Shaping a minibinder for a Tll0287-like protein

The target is a Tll0287-like domain-containing protein from Gammaproteobacteria. Its sequence, which may be just one domain of the protein, is: MFRILLVLLGASAAITLANNTTGTRESEARDLVRQFVGELKPALKTAIQEGGPAHAVDVCATLAPAIMDELSNESGWTVRRVSLQPRNRNRAVPDEWEAEVLKTFDALQASGQPPATINHGAVVDGRYRYMQAQGVEPLCLNCHGETLSEPVRQALQTHYPEDQATGYSLGEVRGAISLIEPR

The starting binder is a 70-residue minibinder: SDEEDRDLLVEALILALRNLGDDEWDVEDLRSFSPEILEEMLEAFIGNLDEETRERVEAIMERVRERRRQ

In silico complex, binder last:
Amino acid sequence: MFRILLVLLGASAAITLANNTTGTRESEARDLVRQFVGELKPALKTAIQEGGPAHAVDVCATLAPAIMDELSNESGWTVRRVSLQPRNRNRAVPDEWEAEVLKTFDALQASGQPPATINHGAVVDGRYRYMQAQGVEPLCLNCHGETLSEPVRQALQTHYPEDQATGYSLGEVRGAISLIEPR
Amino acid sequence: SDEEDRDLLVEALILALRNLGDDEWDVEDLRSFSPEILEEMLEAFIGNLDEETRERVEAIMERVRERRRQ
């Protein structure tokens, strides 16, 4: 009886420790997603107020990479945005694992799952990775939708001459925020 | 007038944003937009609106366009 109790206590401690470690990584990844969106979205809204959606394209071209780099440096994580239809060809081309996850995200959205609830965490090559689907919200339609103004088209041509990230409808997945834990 | 056109376009944008489920904008923010910006945003949204809201928004936009042709 006494030896059985000790084994149970040992198993319980191991389970609790494993759950806390996994939950901490996922919680940290979700915090980084919130920080990225929380920094970028207000700046894009201000840019639209000041000069319309075309100005938001101009602002985003500098600001989005800068925020990702800042968050990566401060947290030790790699913080990226990736898409099967990239806007920024220099930064947003997915690797093989990311591309497969993005295809799964597209299928989940097509089956009716809201993009905000679509995410995936896994250990890949010994490192924890986390991806959060980015849905097309109304704000996104200004620059990612089917009908783009001439000023927006010109801004996209200037900053993203190889842009593939247009023609979306509300609620579609347009990419993901992709995170890799620190080494 | 330009102020009347802006007020009409703000009303249209409020209808569109409610139909899209967007609560990211205060009314004061929308009132700060130029008529050109309001029209750009409405044009970007119109294909995603339900039929009733789209018809109302299109009617407002056409009224503004007609005033400009005079």

The target's site has two sides. One runs from Lys41 and Lys45 past Ile48 and Gln49 to a turn at Gly51, Gly52 and Pro53. The other includes Pro138, Leu141 and Asn142, a loop from Glu146 to Ser149, and Leu170. The binder meets them mainly with its third helix and the loops flanking its second.

All structures and outcomes here are computed predictions, not measurements. Each variant makes a few swaps in the best binder so far, called the reference, and is compared with it.

The I37L, A44F, F45I variant's predicted grip on the target is far looser than the starting design's. Originally, binder Ile37 lies against target Gly51 and Gly52, Ala44 grazes target Leu141, Asn142 and Thr147, and Phe45 rests on target Pro138 and Leu141. The variant cannot be placed reliably. A phenyl ring may be too much for alanine's space, but any of the swaps could be responsible.

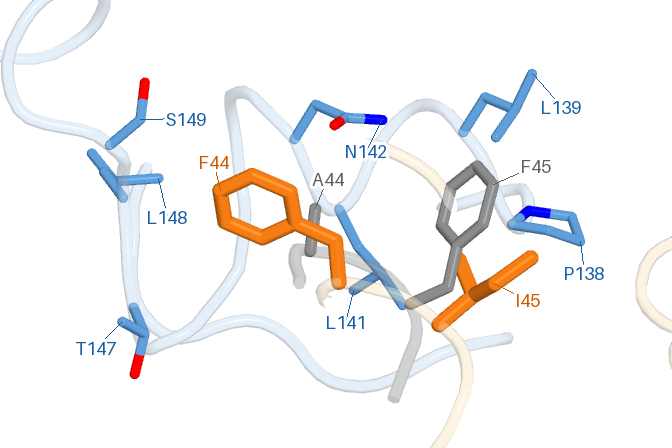
A44F and F45I near target Pro138, Leu141 and Asn142, with old side chains in gray, new ones in orange and target residues in blue. The close-ups each come from a single predicted structure, whose polar contacts are dashed; the text counts only contacts that most of the models share.

Note on L8E, E40Q and E43I: predicted binding goes up. Binder Glu43 only brushes target Thr147, whereas Ile43 lies along Thr147, Leu148 and Ser149 and makes a backbone hydrogen bond to Thr147. Binder Gln40 trades a hydrogen bond with target Ser149 for one with the Ala54 backbone, and also reaches Pro151. Nearby, binder Met41 gains contact with target Ile48 and Pro53, while position 8 has no steady contact either way. This patch seems to prefer neutral side chains to acids, which are costly to bury, though no swap is tested alone. This variant becomes the reference.

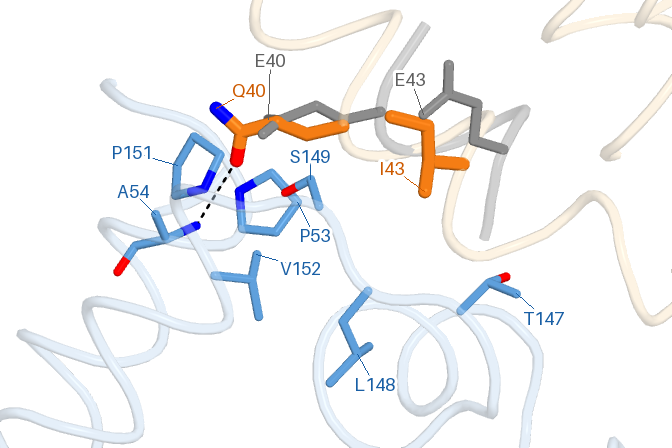
E40Q and E43I beside target Pro53, Ala54, Thr147, Leu148 and Ser149.

Think of I43M, A44M and N48Q as a large downgrade to predicted binding. In the reference, binder Ala44 sits against target Asn142, and Asn48 touches target Leu141 while hydrogen bonding to the Leu170 backbone. No dependable bound structure emerges for the variant. Each swap lengthens a side chain, which might push the third helix off the surface.

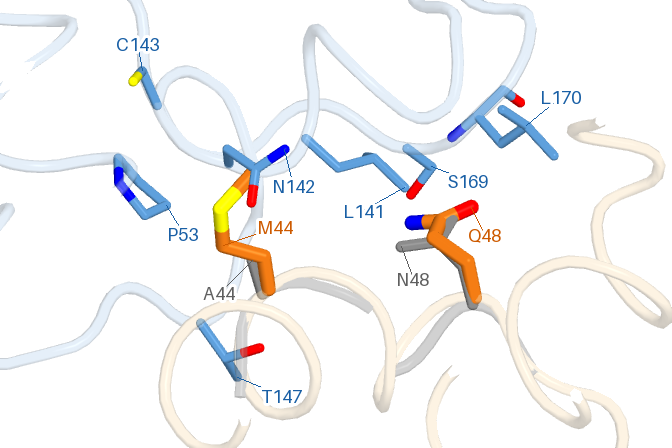
A44M and N48Q, laid onto the reference pose, near target Leu141, Asn142 and Leu170.

The I37R, F45Y, N48L variant's modelled grip is much looser than the reference's. The swaps put a charge by the target's glycine turn, add a hydroxyl near its nonpolar Pro138 and Leu141, and remove the amide that bonds to its Leu170 backbone. Each is a plausible cost, but without a trustworthy model of the complex these remain guesses.

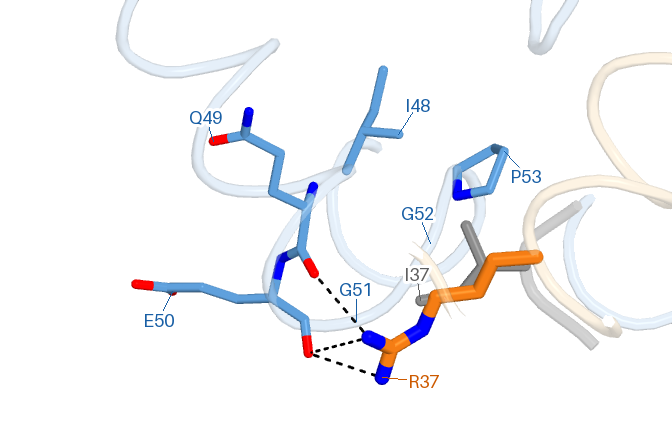
I37R beside target Gly51, Gly52 and Pro53.

Note on I43Y, A44H and N48Y: computed binding drops steeply. Rings replace the smaller binder side chains that meet the target's Thr147 loop, Asn142 and Leu170, and the variant's position on the target becomes uncertain. Crowding along the third helix is a reasonable suspicion.

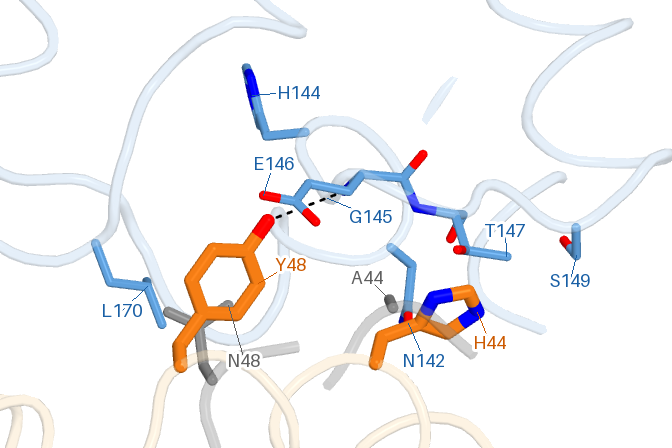
A44H and N48Y near target Asn142, Thr147 and Leu170.

Think of F45L with R67D as a downgrade to expected binding. Binder Leu45 still touches target Pro138 and Leu141 but misses Asn142, which the reference's phenylalanine reaches. Binder Ile43 loses its backbone bond to target Thr147, although Glu24 gains a salt bridge to target Lys45. Position 67, in the binder's fourth helix, makes no lasting contact. The lost contacts may matter, but so might an indirect effect of the charge reversal.

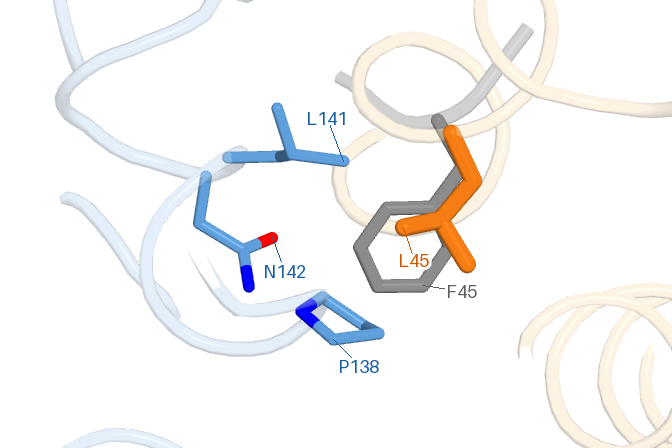
F45L against target Pro138, Leu141 and Asn142.

The D29F, I46R, N48D variant's predicted hold is far weaker. In the reference, binder Asp29 in the second helix hydrogen bonds to target Gln49, and Ile46 just skims target Thr147. The variant has no convincing placement, leaving only chemistry to go on. A phenylalanine side chain cannot keep the Gln49 bond, and a charged aspartate at binder position 48 cannot donate a hydrogen bond as asparagine can.

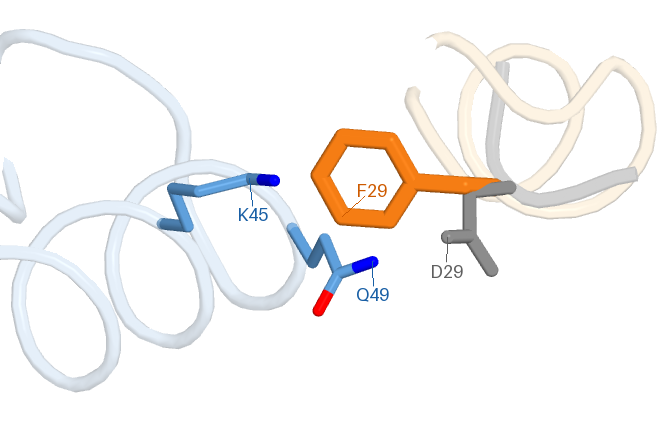
D29F, overlaid on the reference pose, near target Lys45 and Gln49.

Note on D29N, Q40N and G47A: modelled binding goes down. Binder Asn29 hardly reaches target Gln49, losing the hydrogen bond. Binder Asn40, a carbon shorter than glutamine, keeps target Ser149 and Pro151 but lets go of Pro53 and Ala54. Binder Phe45 also slips off target Pro138 and Asn142. The new Ala47 does meet target Glu146, apparently too little to offset these losses.

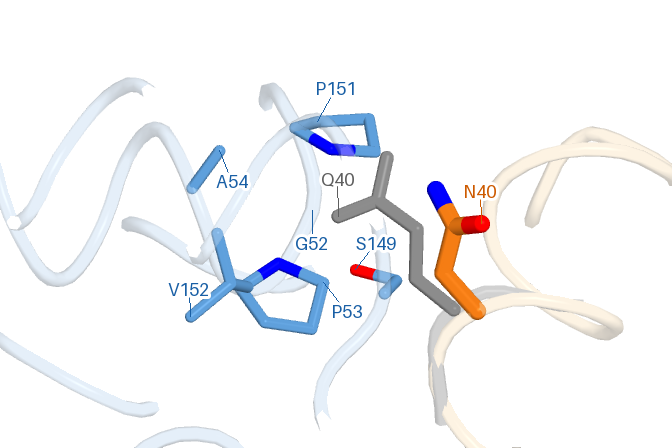
Q40N among target Pro53, Ala54, Ser149 and Pro151.

Think of I43M with A44Q as a severe downgrade in the prediction. The binder's Ile43 and Ala44 normally lie against the target's Thr147 loop and Asn142, and with longer replacements no reliable complex appears. This again suggests limited room at position 44, though methionine at 43 could share the blame.

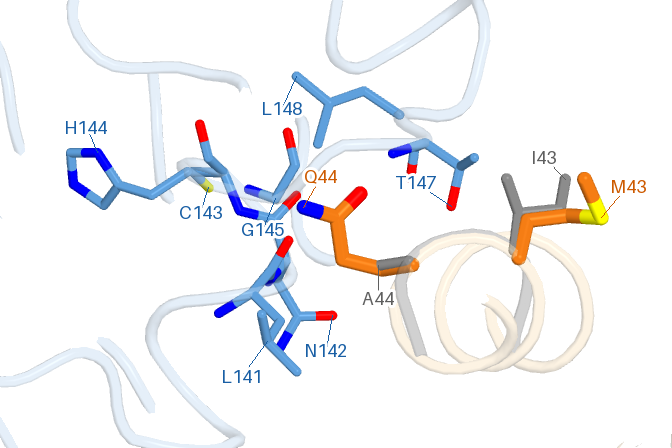
A44Q and I43M, laid onto the reference pose, near target Asn142, Thr147 and Leu148.

The M41T, A44Y, G47Y variant's computed grip is far looser. Threonine shortens the binder side chain that spans target Ile48 and Pro53, while tyrosines replace tiny residues facing target Asn142 and Thr147. Lost packing and excess bulk could both contribute, but the variant's placement is too uncertain to tell.

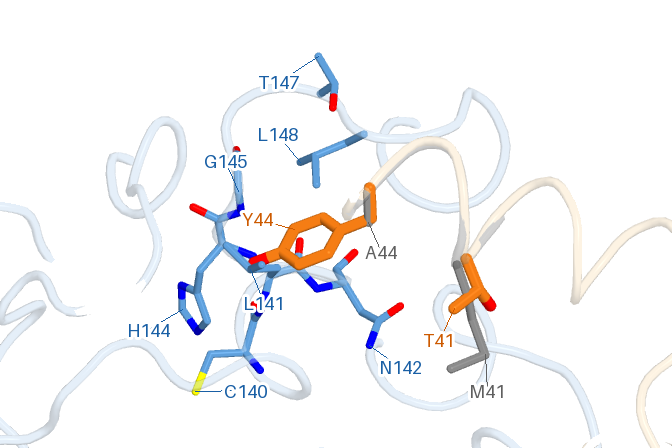
M41T and A44Y, overlaid on the reference pose, with target Leu141, Asn142 and Thr147.

Note on F33M and G47P: predicted binding goes up. Where binder Gly47 only grazes target Thr147, Pro47 rests against both Glu146 and Thr147. In the loop before the binder's third helix, Met33 keeps phenylalanine's contact with target Gln49 but drops Ile48, and binder Phe45 loses target Asn142. Proline's compact, rigid ring may suit the target loop, though its effect cannot be separated from methionine's. Both swaps carry forward into the new reference.

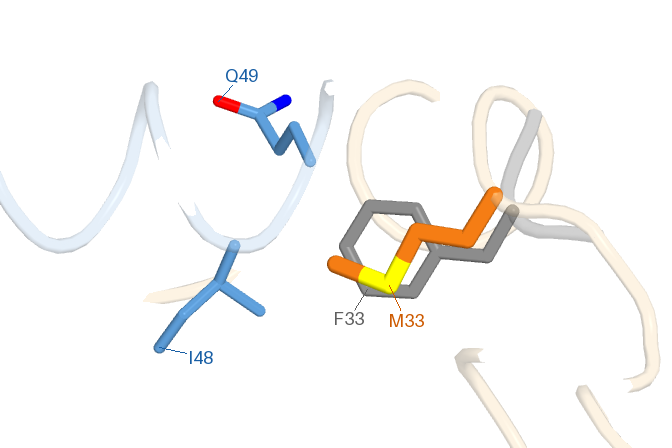
F33M beside target Ile48 and Gln49.

Think of E24W, I37T and N48I as a major downgrade to modelled binding. Trp24, in a binder loop, lies on target Lys41, Lys45 and Leu139 but gives up glutamate's salt bridge to Lys41. Binder Thr37 hydrogen bonds to the target's Gly52 backbone and leaves Gly51. Binder Ile48 still touches target Leu141 and Leu170 but cannot make asparagine's hydrogen bond. Binder Met41, Ile43 and Ala44 lose interactions too, so the new contacts seem a poor trade for a well-seated third helix.

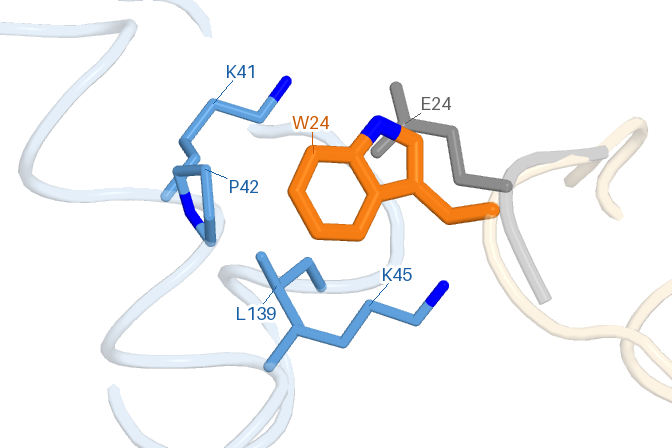
E24W near target Lys41, Lys45 and Leu139.

The D29E, E36D variant's predicted grip is about as tight as before. Binder Glu29 stays against target Gln49 but exchanges the hydrogen bond there for a salt bridge to target Lys45, plausibly an even trade. Binder position 36 has no steady contact in either form. The reference stands.

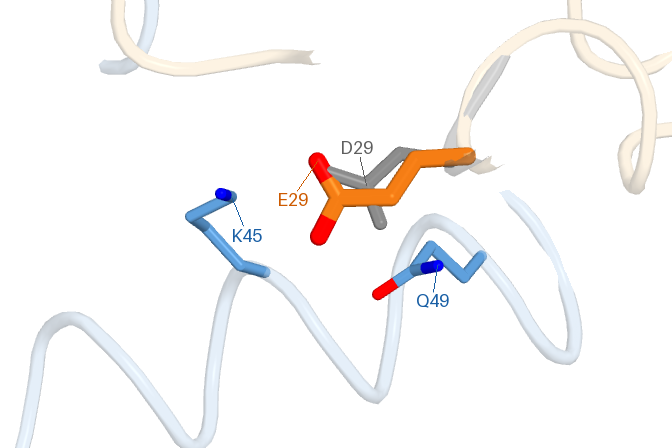
D29E with target Lys45 and Gln49.

Note on L13M and F45M: computed binding stays roughly put. Binder Met45 only brushes target Leu141 and no longer covers Pro138, and binder Ile43 loses its bond to target Thr147. Position 13, in the binder's first helix, stays out of steady contact. Gains elsewhere may compensate, as binder Leu20, Trp25 and Ala44 pick up target Leu170, Leu139 and Leu141, respectively. Neither swap is kept.

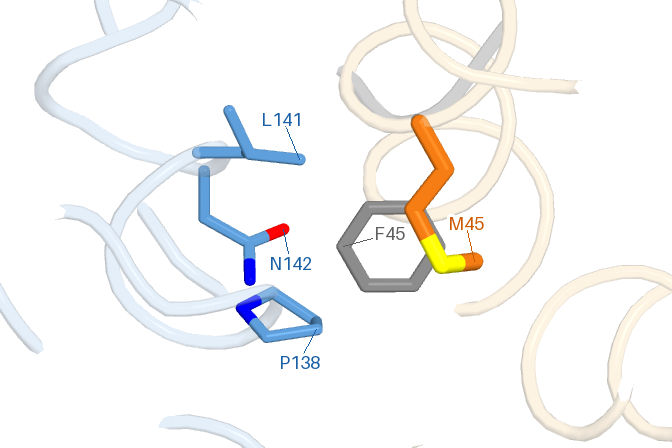
F45M near target Pro138, Leu141 and Asn142.

Think of E24K with A44L as a large downgrade to expected binding. Binder Lys24 keeps the backbone bond to target Lys45 but loses the Lys41 salt bridge, and brings positive charge toward those lysines. Binder Leu44 reaches beyond target Asn142 to Pro53 and Leu148, yet binder Gln40 loses target Ser149 and Pro151, and Met41 loses target Ile48. Leucine may win its contacts by displacing its neighbors, although the charge reversal could matter as much.

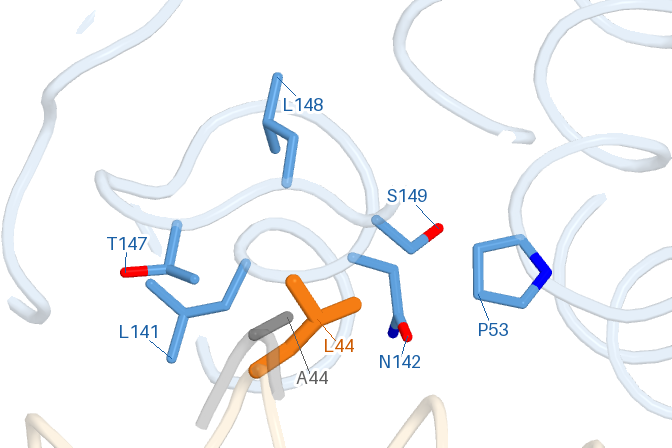
A44L among target Pro53, Asn142 and Leu148.

The D7E, D29E, F45L variant's modelled grip is essentially unchanged, so the reference stays. Binder Glu29 again pairs with target Lys45, Leu45 keeps target Pro138 and Leu141, and position 7 has no steady contact. Binder Ile43 loses its backbone bond, while Ser32 gains a hydrogen bond to target Gln49 and binder Leu20 and Trp25 add packing. F45L earlier appeared in a losing variant, so the accompanying swaps or the changed reference probably make the difference.

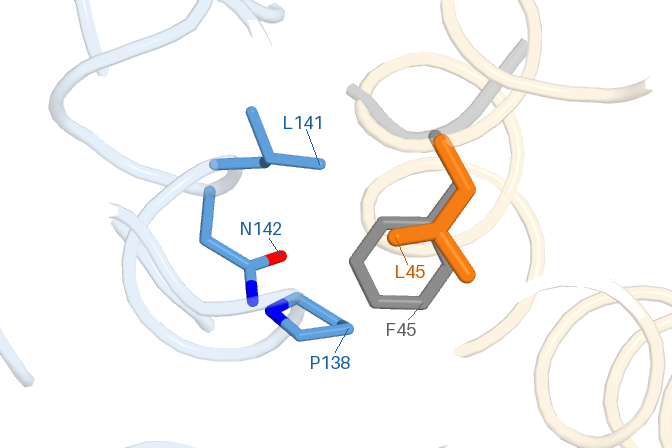
F45L beside target Pro138, Leu141 and Asn142.

The best design overall carries L8E, F33M, E40Q, E43I and G47P. It is predicted to bind far better than the start, with a confidently modelled interface. Its sequence is: SDEEDRDELVEALILALRNLGDDEWDVEDLRSMSPEILEQMLIAFIPNLDEETRERVEAIMERVRERRRQ

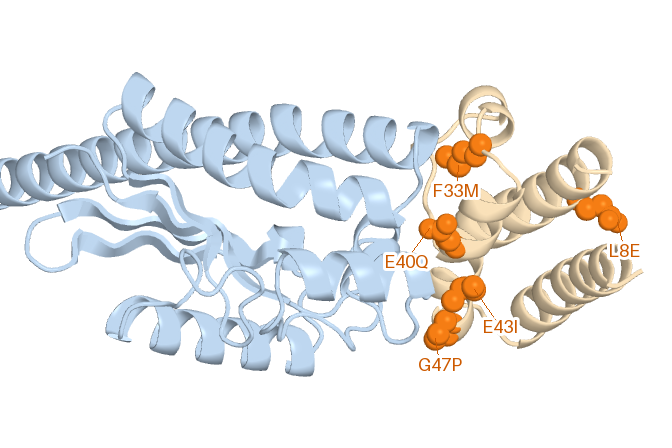
The final complex, with the target in pale blue, the binder in pale orange and the side chains changed from the start as orange spheres.

What the predictions favor is a third helix that fits closely, using mostly uncharged side chains. On the binder, that means Ile37 over the target's glycine turn, a long neutral amide at 40, and Met41 across target Ile48 and Pro53. A branched nonpolar residue at 43 and a compact proline at 47 follow the target's Thr147 loop, a small alanine at 44 faces its Asn142, and Asn48 bonds to its Leu170 backbone. Binder position 45 suits a nonpolar side chain, with leucine or methionine matching phenylalanine in some settings.

Across the site, the favored binder keeps an acid at 24 for target Lys41, Trp25 against target Lys45, Ile48 and Gln49, either acid at 29, and methionine at 33. The predictions argue against enlarging binder Ala44 or replacing its Glu24, Ile37 or Asn48. Every variant that does so fares far worse, though always alongside other swaps, so each warning is an inference from the pattern.